Substitutions in a nanobody modelled against a family 2 glycosyl transferase

A tyrosine on a β-strand, able to offer both an aromatic face and a hydrogen-bonding hydroxyl, marks the site considered here on a family 2 glycosyl transferase from Oceanospirillaceae. The binder is a nanobody of 125 residues. All structures are computed models of the two proteins together, and all binding outcomes are predictions drawn from them.

Target sequence: MAPPAVKSEVGTPPVSVIIPIGPGETGPFRLIETLDLLPPSWEVICALCESRDDIALPLNKRIYTVISVKGRAIQMNTAAQLARGRALWFLHLDSVLTREMIHALEQGLASKSDALHYFRLAFASDGAGPMTLNAKGANLRSAWLGIPFGDQGLCLSATNFRALDGYCEKASYGEDHLLVWRARQMGLKLNGLDAELCTSARKYHQQGWWHLTLLYQWRWIRQALPQYLCLLSGQRKLRARLGK

Starting nanobody sequence: QVQLVESGGGSVQAGGSLRLSCAASGYTLSTGQVGWFRQAPGKEREGVAALIPGSGKTYYADSVKGRFTVSLDNAKNTVYLQMNSLKPEDTALYYCAANGYVIQPWYLDDRYAYWGQGTQVTVSA

Computed backbone of the complex, before any changes:
Amino acid sequence: MAPPAVKSEVGTPPVSVIIPIGPGETGPFRLIETLDLLPPSWEVICALCESRDDIALPLNKRIYTVISVKGRAIQMNTAAQLARGRALWFLHLDSVLTREMIHALEQGLASKSDALHYFRLAFASDGAGPMTLNAKGANLRSAWLGIPFGDQGLCLSATNFRALDGYCEKASYGEDHLLVWRARQMGLKLNGLDAELCTSARKYHQQGWWHLTLLYQWRWIRQALPQYLCLLSGQRKLRARLGK
Amino acid sequence: QVQLVESGGGSVQAGGSLRLSCAASGYTLSTGQVGWFRQAPGKEREGVAALIPGSGKTYYADSVKGRFTVSLDNAKNTVYLQMNSLKPEDTALYYCAANGYVIQPWYLDDRYAYWGQGTQVTVSA
């Protein structure tokens, strides 16, 4: 049965920005403080798993929160289901939004509307260890191996996101990594945008650079190998199954 | 799968009362958010009432405050809209809607995942 007619606002938003927020994340919320840099026609959806009073959002019909059950992928998928934007832009809460990022994204969406877009990674100086090395490694991985992570500000059309069947809700980690692989298996091109996304390195300070660096290398390798073998098979049947 | 079925609509004279029901199957209404909407001929669909069962909080459009009451019967998995002191301008097709999640702060916005087919309410002068 078709749903009842939904009131259409003037102009479909070009972009819906989706910001997952976990229960343990506390302020200051740098991304939230910079939302006024976004074009007023863009939609913003904060994806939470509990009601919170410490997130001050502008009073704007295009900016709201969605409270779902706990789970990063579940929260992002729920927000994406509600999103009205032609493109979905997933941003981590510890990202710093800049006008350069917005301009680069607009250019990328205009010229390569069917791509999976991502930003170059830069870390804030709040981490420990040689964070420049981690940023260089991630950027080389994205540019040469085609494996950007969600901390690189993934953006793709809403149509393609739905064809991918969203984020894998059952993954214990690396849901954004798996999304990138499924996008590649479906044949989407990756587009590295000409702007830096600055994000927090606080976790490396708290847990030690070597431990997290080795852990993250192990995790992405474990996930990537079976996905790469899937990609090499080139099977259209697999792409169709994953796109459902 | 998920179905929301409205009932209880009909014709009534101004000043009268009606109680609308919305029975859900394949979905538990006590989770997330439930709302009532209406659409008069030639007008945009508007939010009438919302209920968040987890907190018990209710929200109403200004045009129906004090006259309409939304409630939920968990045992019957049914949400009700009690409409008192009906006016001709309340004439509309009434829909129930539900989410498994809560949307803040725009509780009366039509951002719902599941919708019923609607039940007609006609209030004559």

Numbering runs sequentially along each chain and follows no antibody scheme. The tyrosine is target Y64. Its strand continues through T65, V66 and I67, with helix residues T78, Q81 and L82 and the charged E43, K61 and R84 nearby. The starting nanobody meets this surface mainly through CDR3. Each mutant is made from, and compared with, the best design so far, called the incumbent.

The first mutant carries I103Y in CDR3, where the isoleucine packs against target Y64 and L82. It ranks far worse, and the starting design remains the incumbent. No reliable pose emerges, so the tyrosine's contacts are unknown. A large ring with a polar tip may be hard to accommodate where a compact, branched side chain lay.

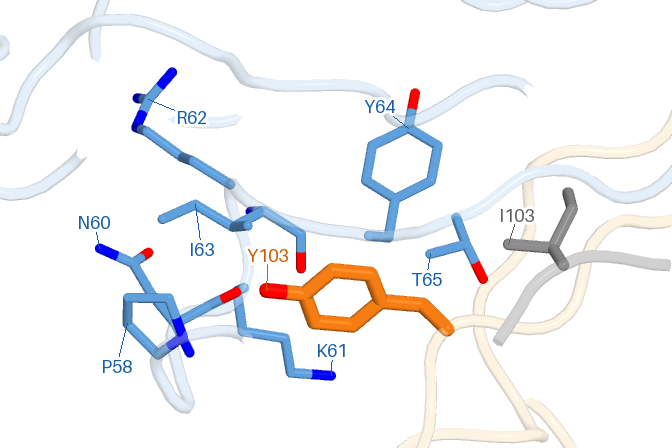
Binder I103Y laid onto the earlier pose near target Y64 and T65, with the old side chain gray, the new one orange and target residues blue. Dashes in these pictures mark polar contacts in a single prediction; the description keeps to bonds found in a majority of the models.

Y101G removes a CDR3 ring that rests on target V66, T78 and L82. The modelled interface deteriorates severely, and the mutant cannot be placed with confidence. Glycine leaves nothing to cover this largely nonpolar patch between strand and helix, and it probably loosens the loop as well.

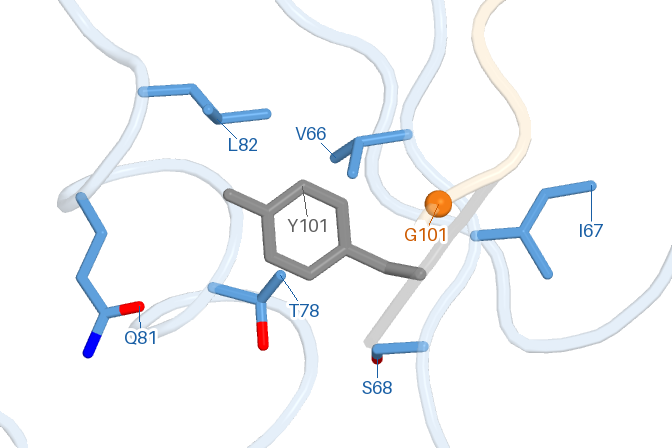
Binder Y101G with target V66, T78, Q81 and L82.

I103M puts methionine in place of the binder isoleucine that touches target Y64 and L82. This mutant ranks far below the incumbent and has no dependable pose. Methionine is hydrophobic and similar in volume, so nonpolar character alone seems insufficient. Branching at the β-carbon, which favors an extended backbone and which tyrosine also lacks, may be what matters.

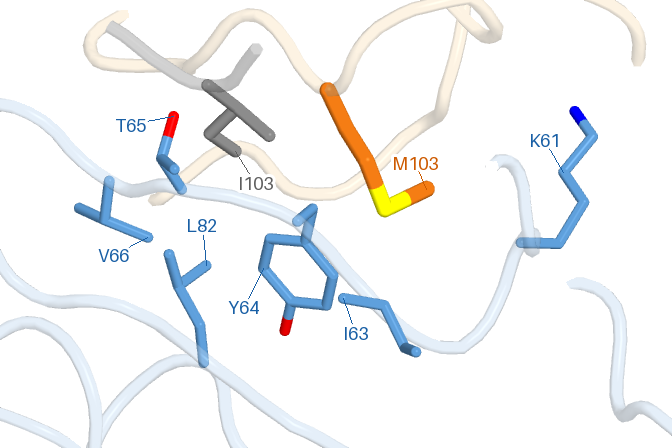
Binder I103M laid onto the earlier pose, with target Y64, V66 and L82.

R111G deletes a CDR3 side chain that forms a salt bridge with target E43, hydrogen-bonds to Y64 and packs on Y64 and R84, despite sharing the positive charge of R84. The result ranks much worse, with no trustworthy placement. Any relief from charge repulsion is apparently outweighed by the loss of the salt bridge and packing.

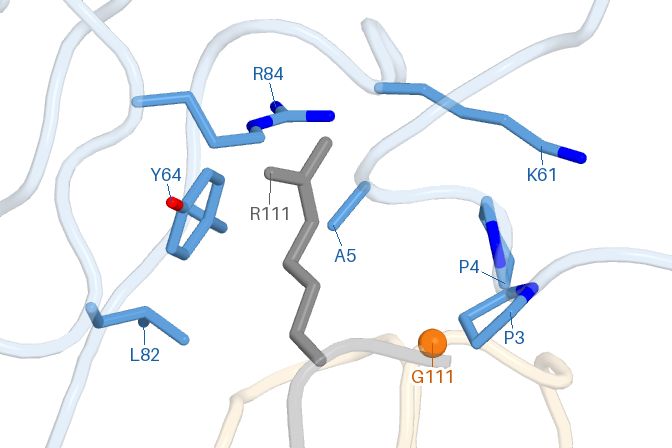
Binder R111G with target K61, Y64, L82 and R84.

V34I adds a methylene group to a CDR1 residue that has no persistent contact with the target. The modelled interface improves, and this mutant becomes the incumbent. I34 does not engage the target either, although binder R45 gains a hydrogen bond to the backbone of target P3. The contacts give no direct explanation. This position usually faces the nanobody core, so fuller packing there might steady the binding loops.

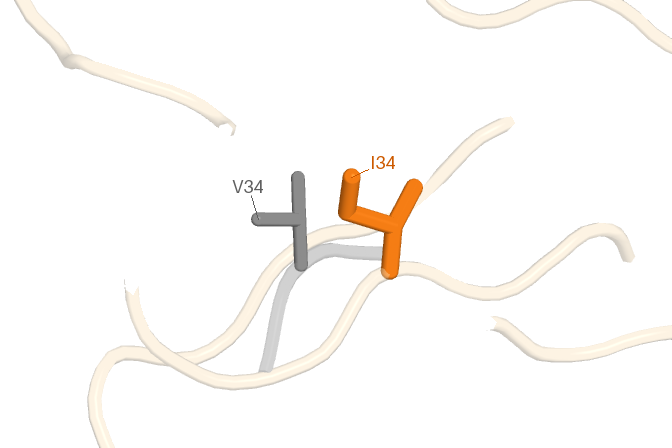
Binder V34I, with no target residue near enough to draw.

R111G is then made with I34 present. Here the binder arginine still pairs with target E43 and lies against Y64 and R84, but its hydrogen bond goes to the backbone of K61. Again the mutant ranks far worse and its position is uncertain. The dependence on arginine thus holds in both backgrounds, although its hydrogen-bond partner differs.

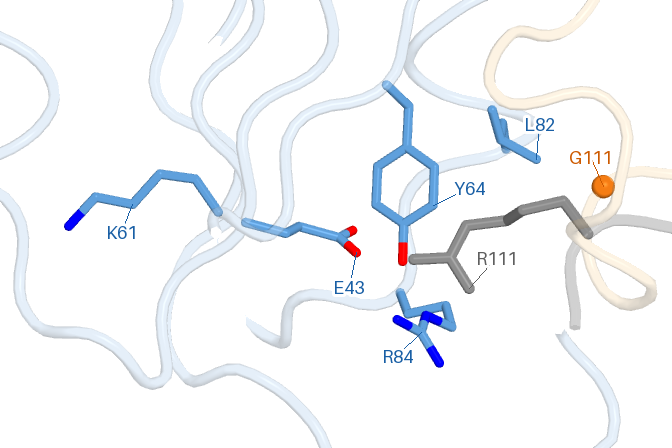
Binder R111G in the I34 background, with target E43, K61, Y64 and R84.

D110W exchanges a small acid for a large aromatic residue in CDR3. The aspartate engages target R84 through a salt bridge and a backbone hydrogen bond. The ranking is essentially unchanged, and the incumbent keeps D110. The tryptophan packs on R84, while binder P105 gains contact with target N60, binder R111 reaches target L82, and binder I103 leaves target Y64. An indole can lie favorably against arginine, so the new packing may roughly repay the lost polar bonds.

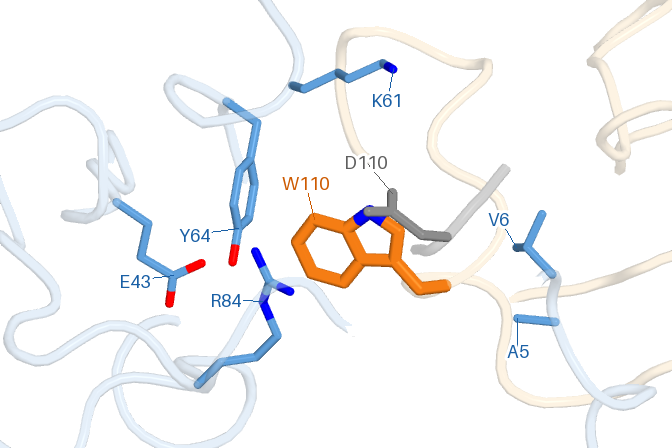
Binder D110W with target R84, V6 and Y64.

R111L places a hydrophobic side chain where the binder arginine bridges to target E43, bonds to the K61 backbone and rests on Y64 and R84. Compared with the incumbent it ranks far worse, and no credible pose is found. Leucine could supply some packing, so the result suggests that bulk cannot replace the reach, charge and hydrogen bonding of arginine.

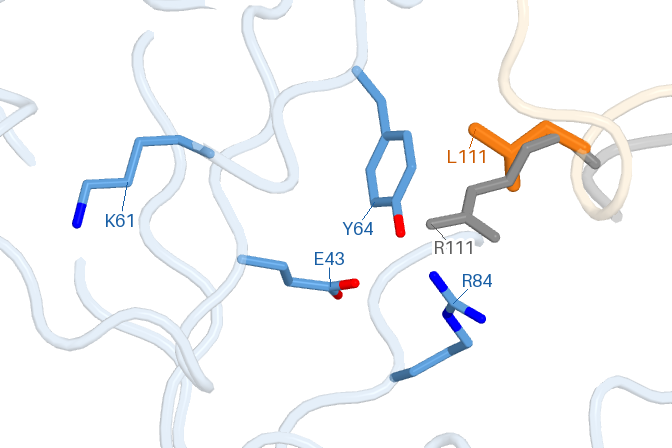
Binder R111L with target E43, K61, Y64 and R84.

P105N alters a CDR3 proline that lies against target L59 and Y64. The modelled interface deteriorates, and the proline is retained. The asparagine still touches Y64 and hydrogen-bonds to target T65, including its backbone, but the L59 contact disappears. So do the bond from binder R45 to target P3 and the packing of binder I103 on target Y64. The added hydrogen bonding evidently falls short, perhaps because proline both stiffens the loop and covers nonpolar surface.

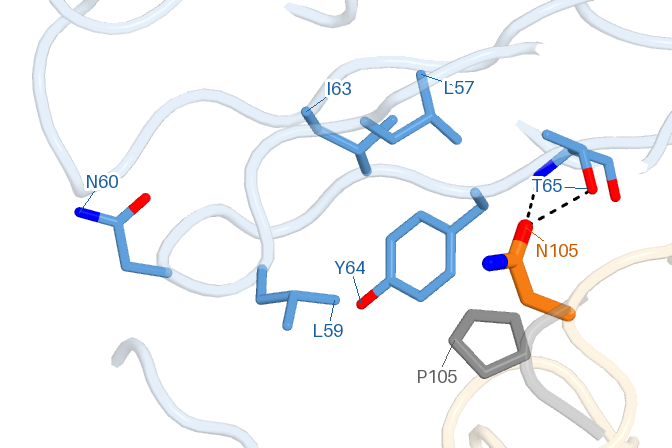
Binder P105N with target L59, N60, Y64 and T65.

In R111S, a short polar residue replaces the binder arginine that spans target E43, K61, Y64 and R84. A large deterioration of the modelled interface follows, leaving the pose unresolved. Serine can hydrogen-bond but is probably too short to reach these partners. Like glycine and leucine, it offers E43 no positive charge.

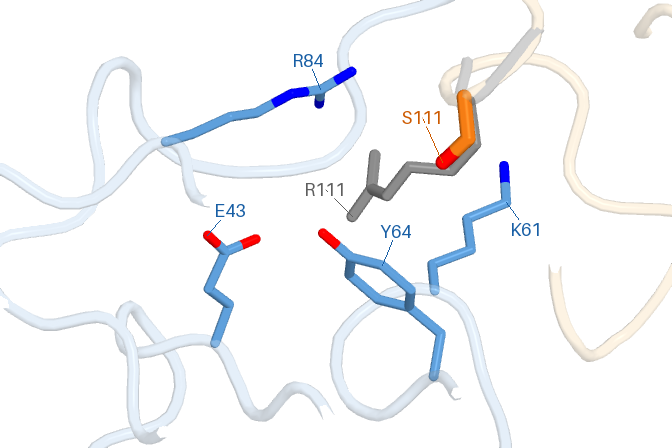
Binder R111S laid onto the earlier pose, with target E43, K61, Y64 and R84.

I103N introduces an amide at a binder position that, in the current incumbent, packs on target Y64. The mutant ranks far worse and settles into no convincing arrangement. Burying an amide without partners is costly. Taken with tyrosine and methionine, the result points to a need for isoleucine's particular combination of shape and hydrophobicity.

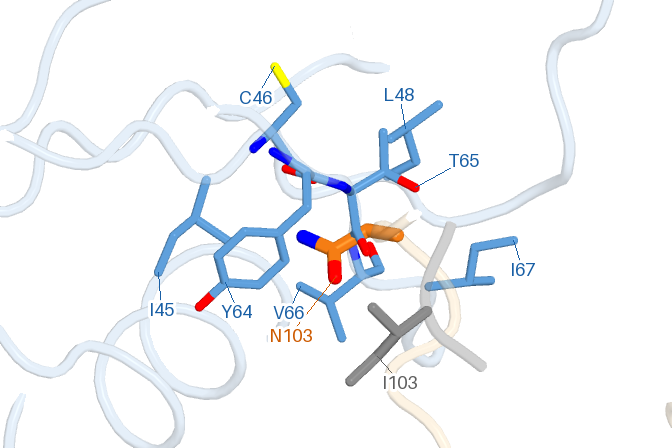
Binder I103N with target Y64, T65, V66 and I67.

V102F enlarges a CDR3 residue that packs on target I67 and pairs with it through backbone hydrogen bonding. The modelled interface deteriorates sharply, and the docking is too uncertain to give contacts. Valine suits strand-like pairing, whereas a phenyl ring may crowd I67 and hold the backbones apart.

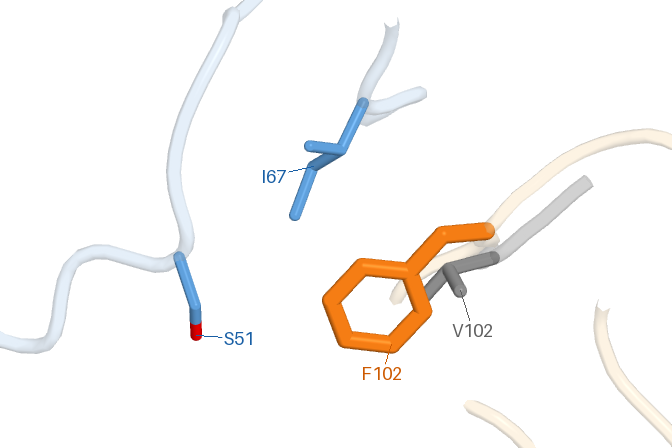
Binder V102F with target S51 and I67.

N99T changes a residue at the base of CDR3 that makes no lasting contact with the target. This mutant ranks better and takes over as the incumbent, with I34 retained. T99 likewise stays off the target. Binder P105 gains packing on target N60, while the bond from binder R45 to target P3 and the contact of binder I103 with target Y64 are lost. These exchanges do not clearly explain the improvement, though a β-branched threonine may help orient the loop.

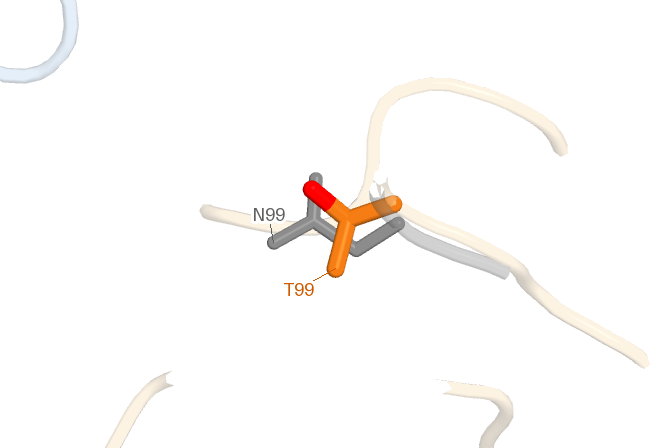
Binder N99T, which has no target residue within drawing range.

Y101P replaces the binder tyrosine that now hydrogen-bonds to target Q81 as well as covering V66, T78 and L82. It ranks far worse, and the incumbent stands. The proline touches only L82, and the pose shifts. Binder V102 loses its backbone pairing with target I67 and packs on Y64, while binder I103 pairs with the target T65 backbone. In CDR2, K57 loses its bonds to target S51 and D53, and the G54 backbone bonds to S51 instead. As with glycine, the missing ring is a likely cause, and proline's constrained backbone may further disturb the strand register.

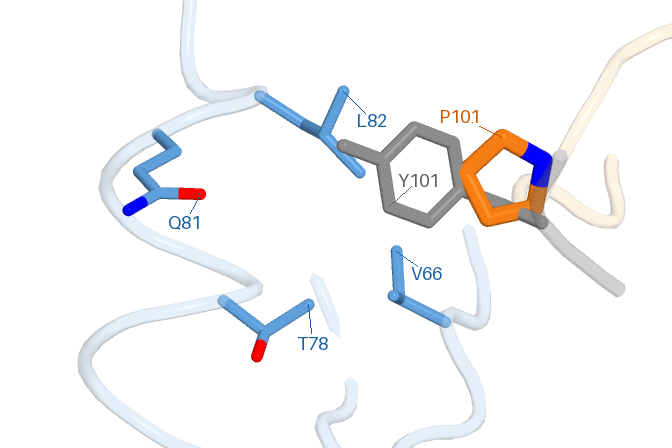
Binder Y101P with target V66, T78, Q81 and L82.

The best design overall carries V34I and N99T. It ranks far better than the starting nanobody, and its interface is predicted with moderate confidence.

Final nanobody sequence: QVQLVESGGGSVQAGGSLRLSCAASGYTLSTGQIGWFRQAPGKEREGVAALIPGSGKTYYADSVKGRFTVSLDNAKNTVYLQMNSLKPEDTALYYCAATGYVIQPWYLDDRYAYWGQGTQVTVSA

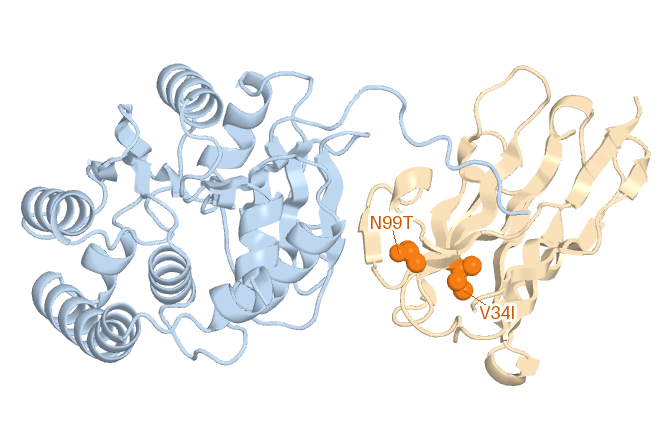
The whole final complex, with the target pale blue, the binder pale orange and the side chains that differ from the start as orange spheres.

For this target, the predictions favor a CDR3 that runs along the T65 to I67 strand, paired through the backbones of binder V102 and Q104. They favor tyrosine at binder position 101 over target V66, T78 and L82, compact branched hydrophobes at 102 and 103, proline at 105 against target L59, N60 and Y64, and arginine at 111 to reach target E43 and Y64. Binder position 110 accepts either aspartate or tryptophan beside target R84. Binder K57, paired with target D53, and framework packing on the target's N-terminus also contribute contacts but were not varied. The changes to avoid are removing the ring at 101, enlarging 102, replacing isoleucine at 103, trading the proline for asparagine and neutralizing 111. The predicted gains come from modest substitutions behind the contact surface, isoleucine at 34 and threonine at 99, which leave the contacting residues in place.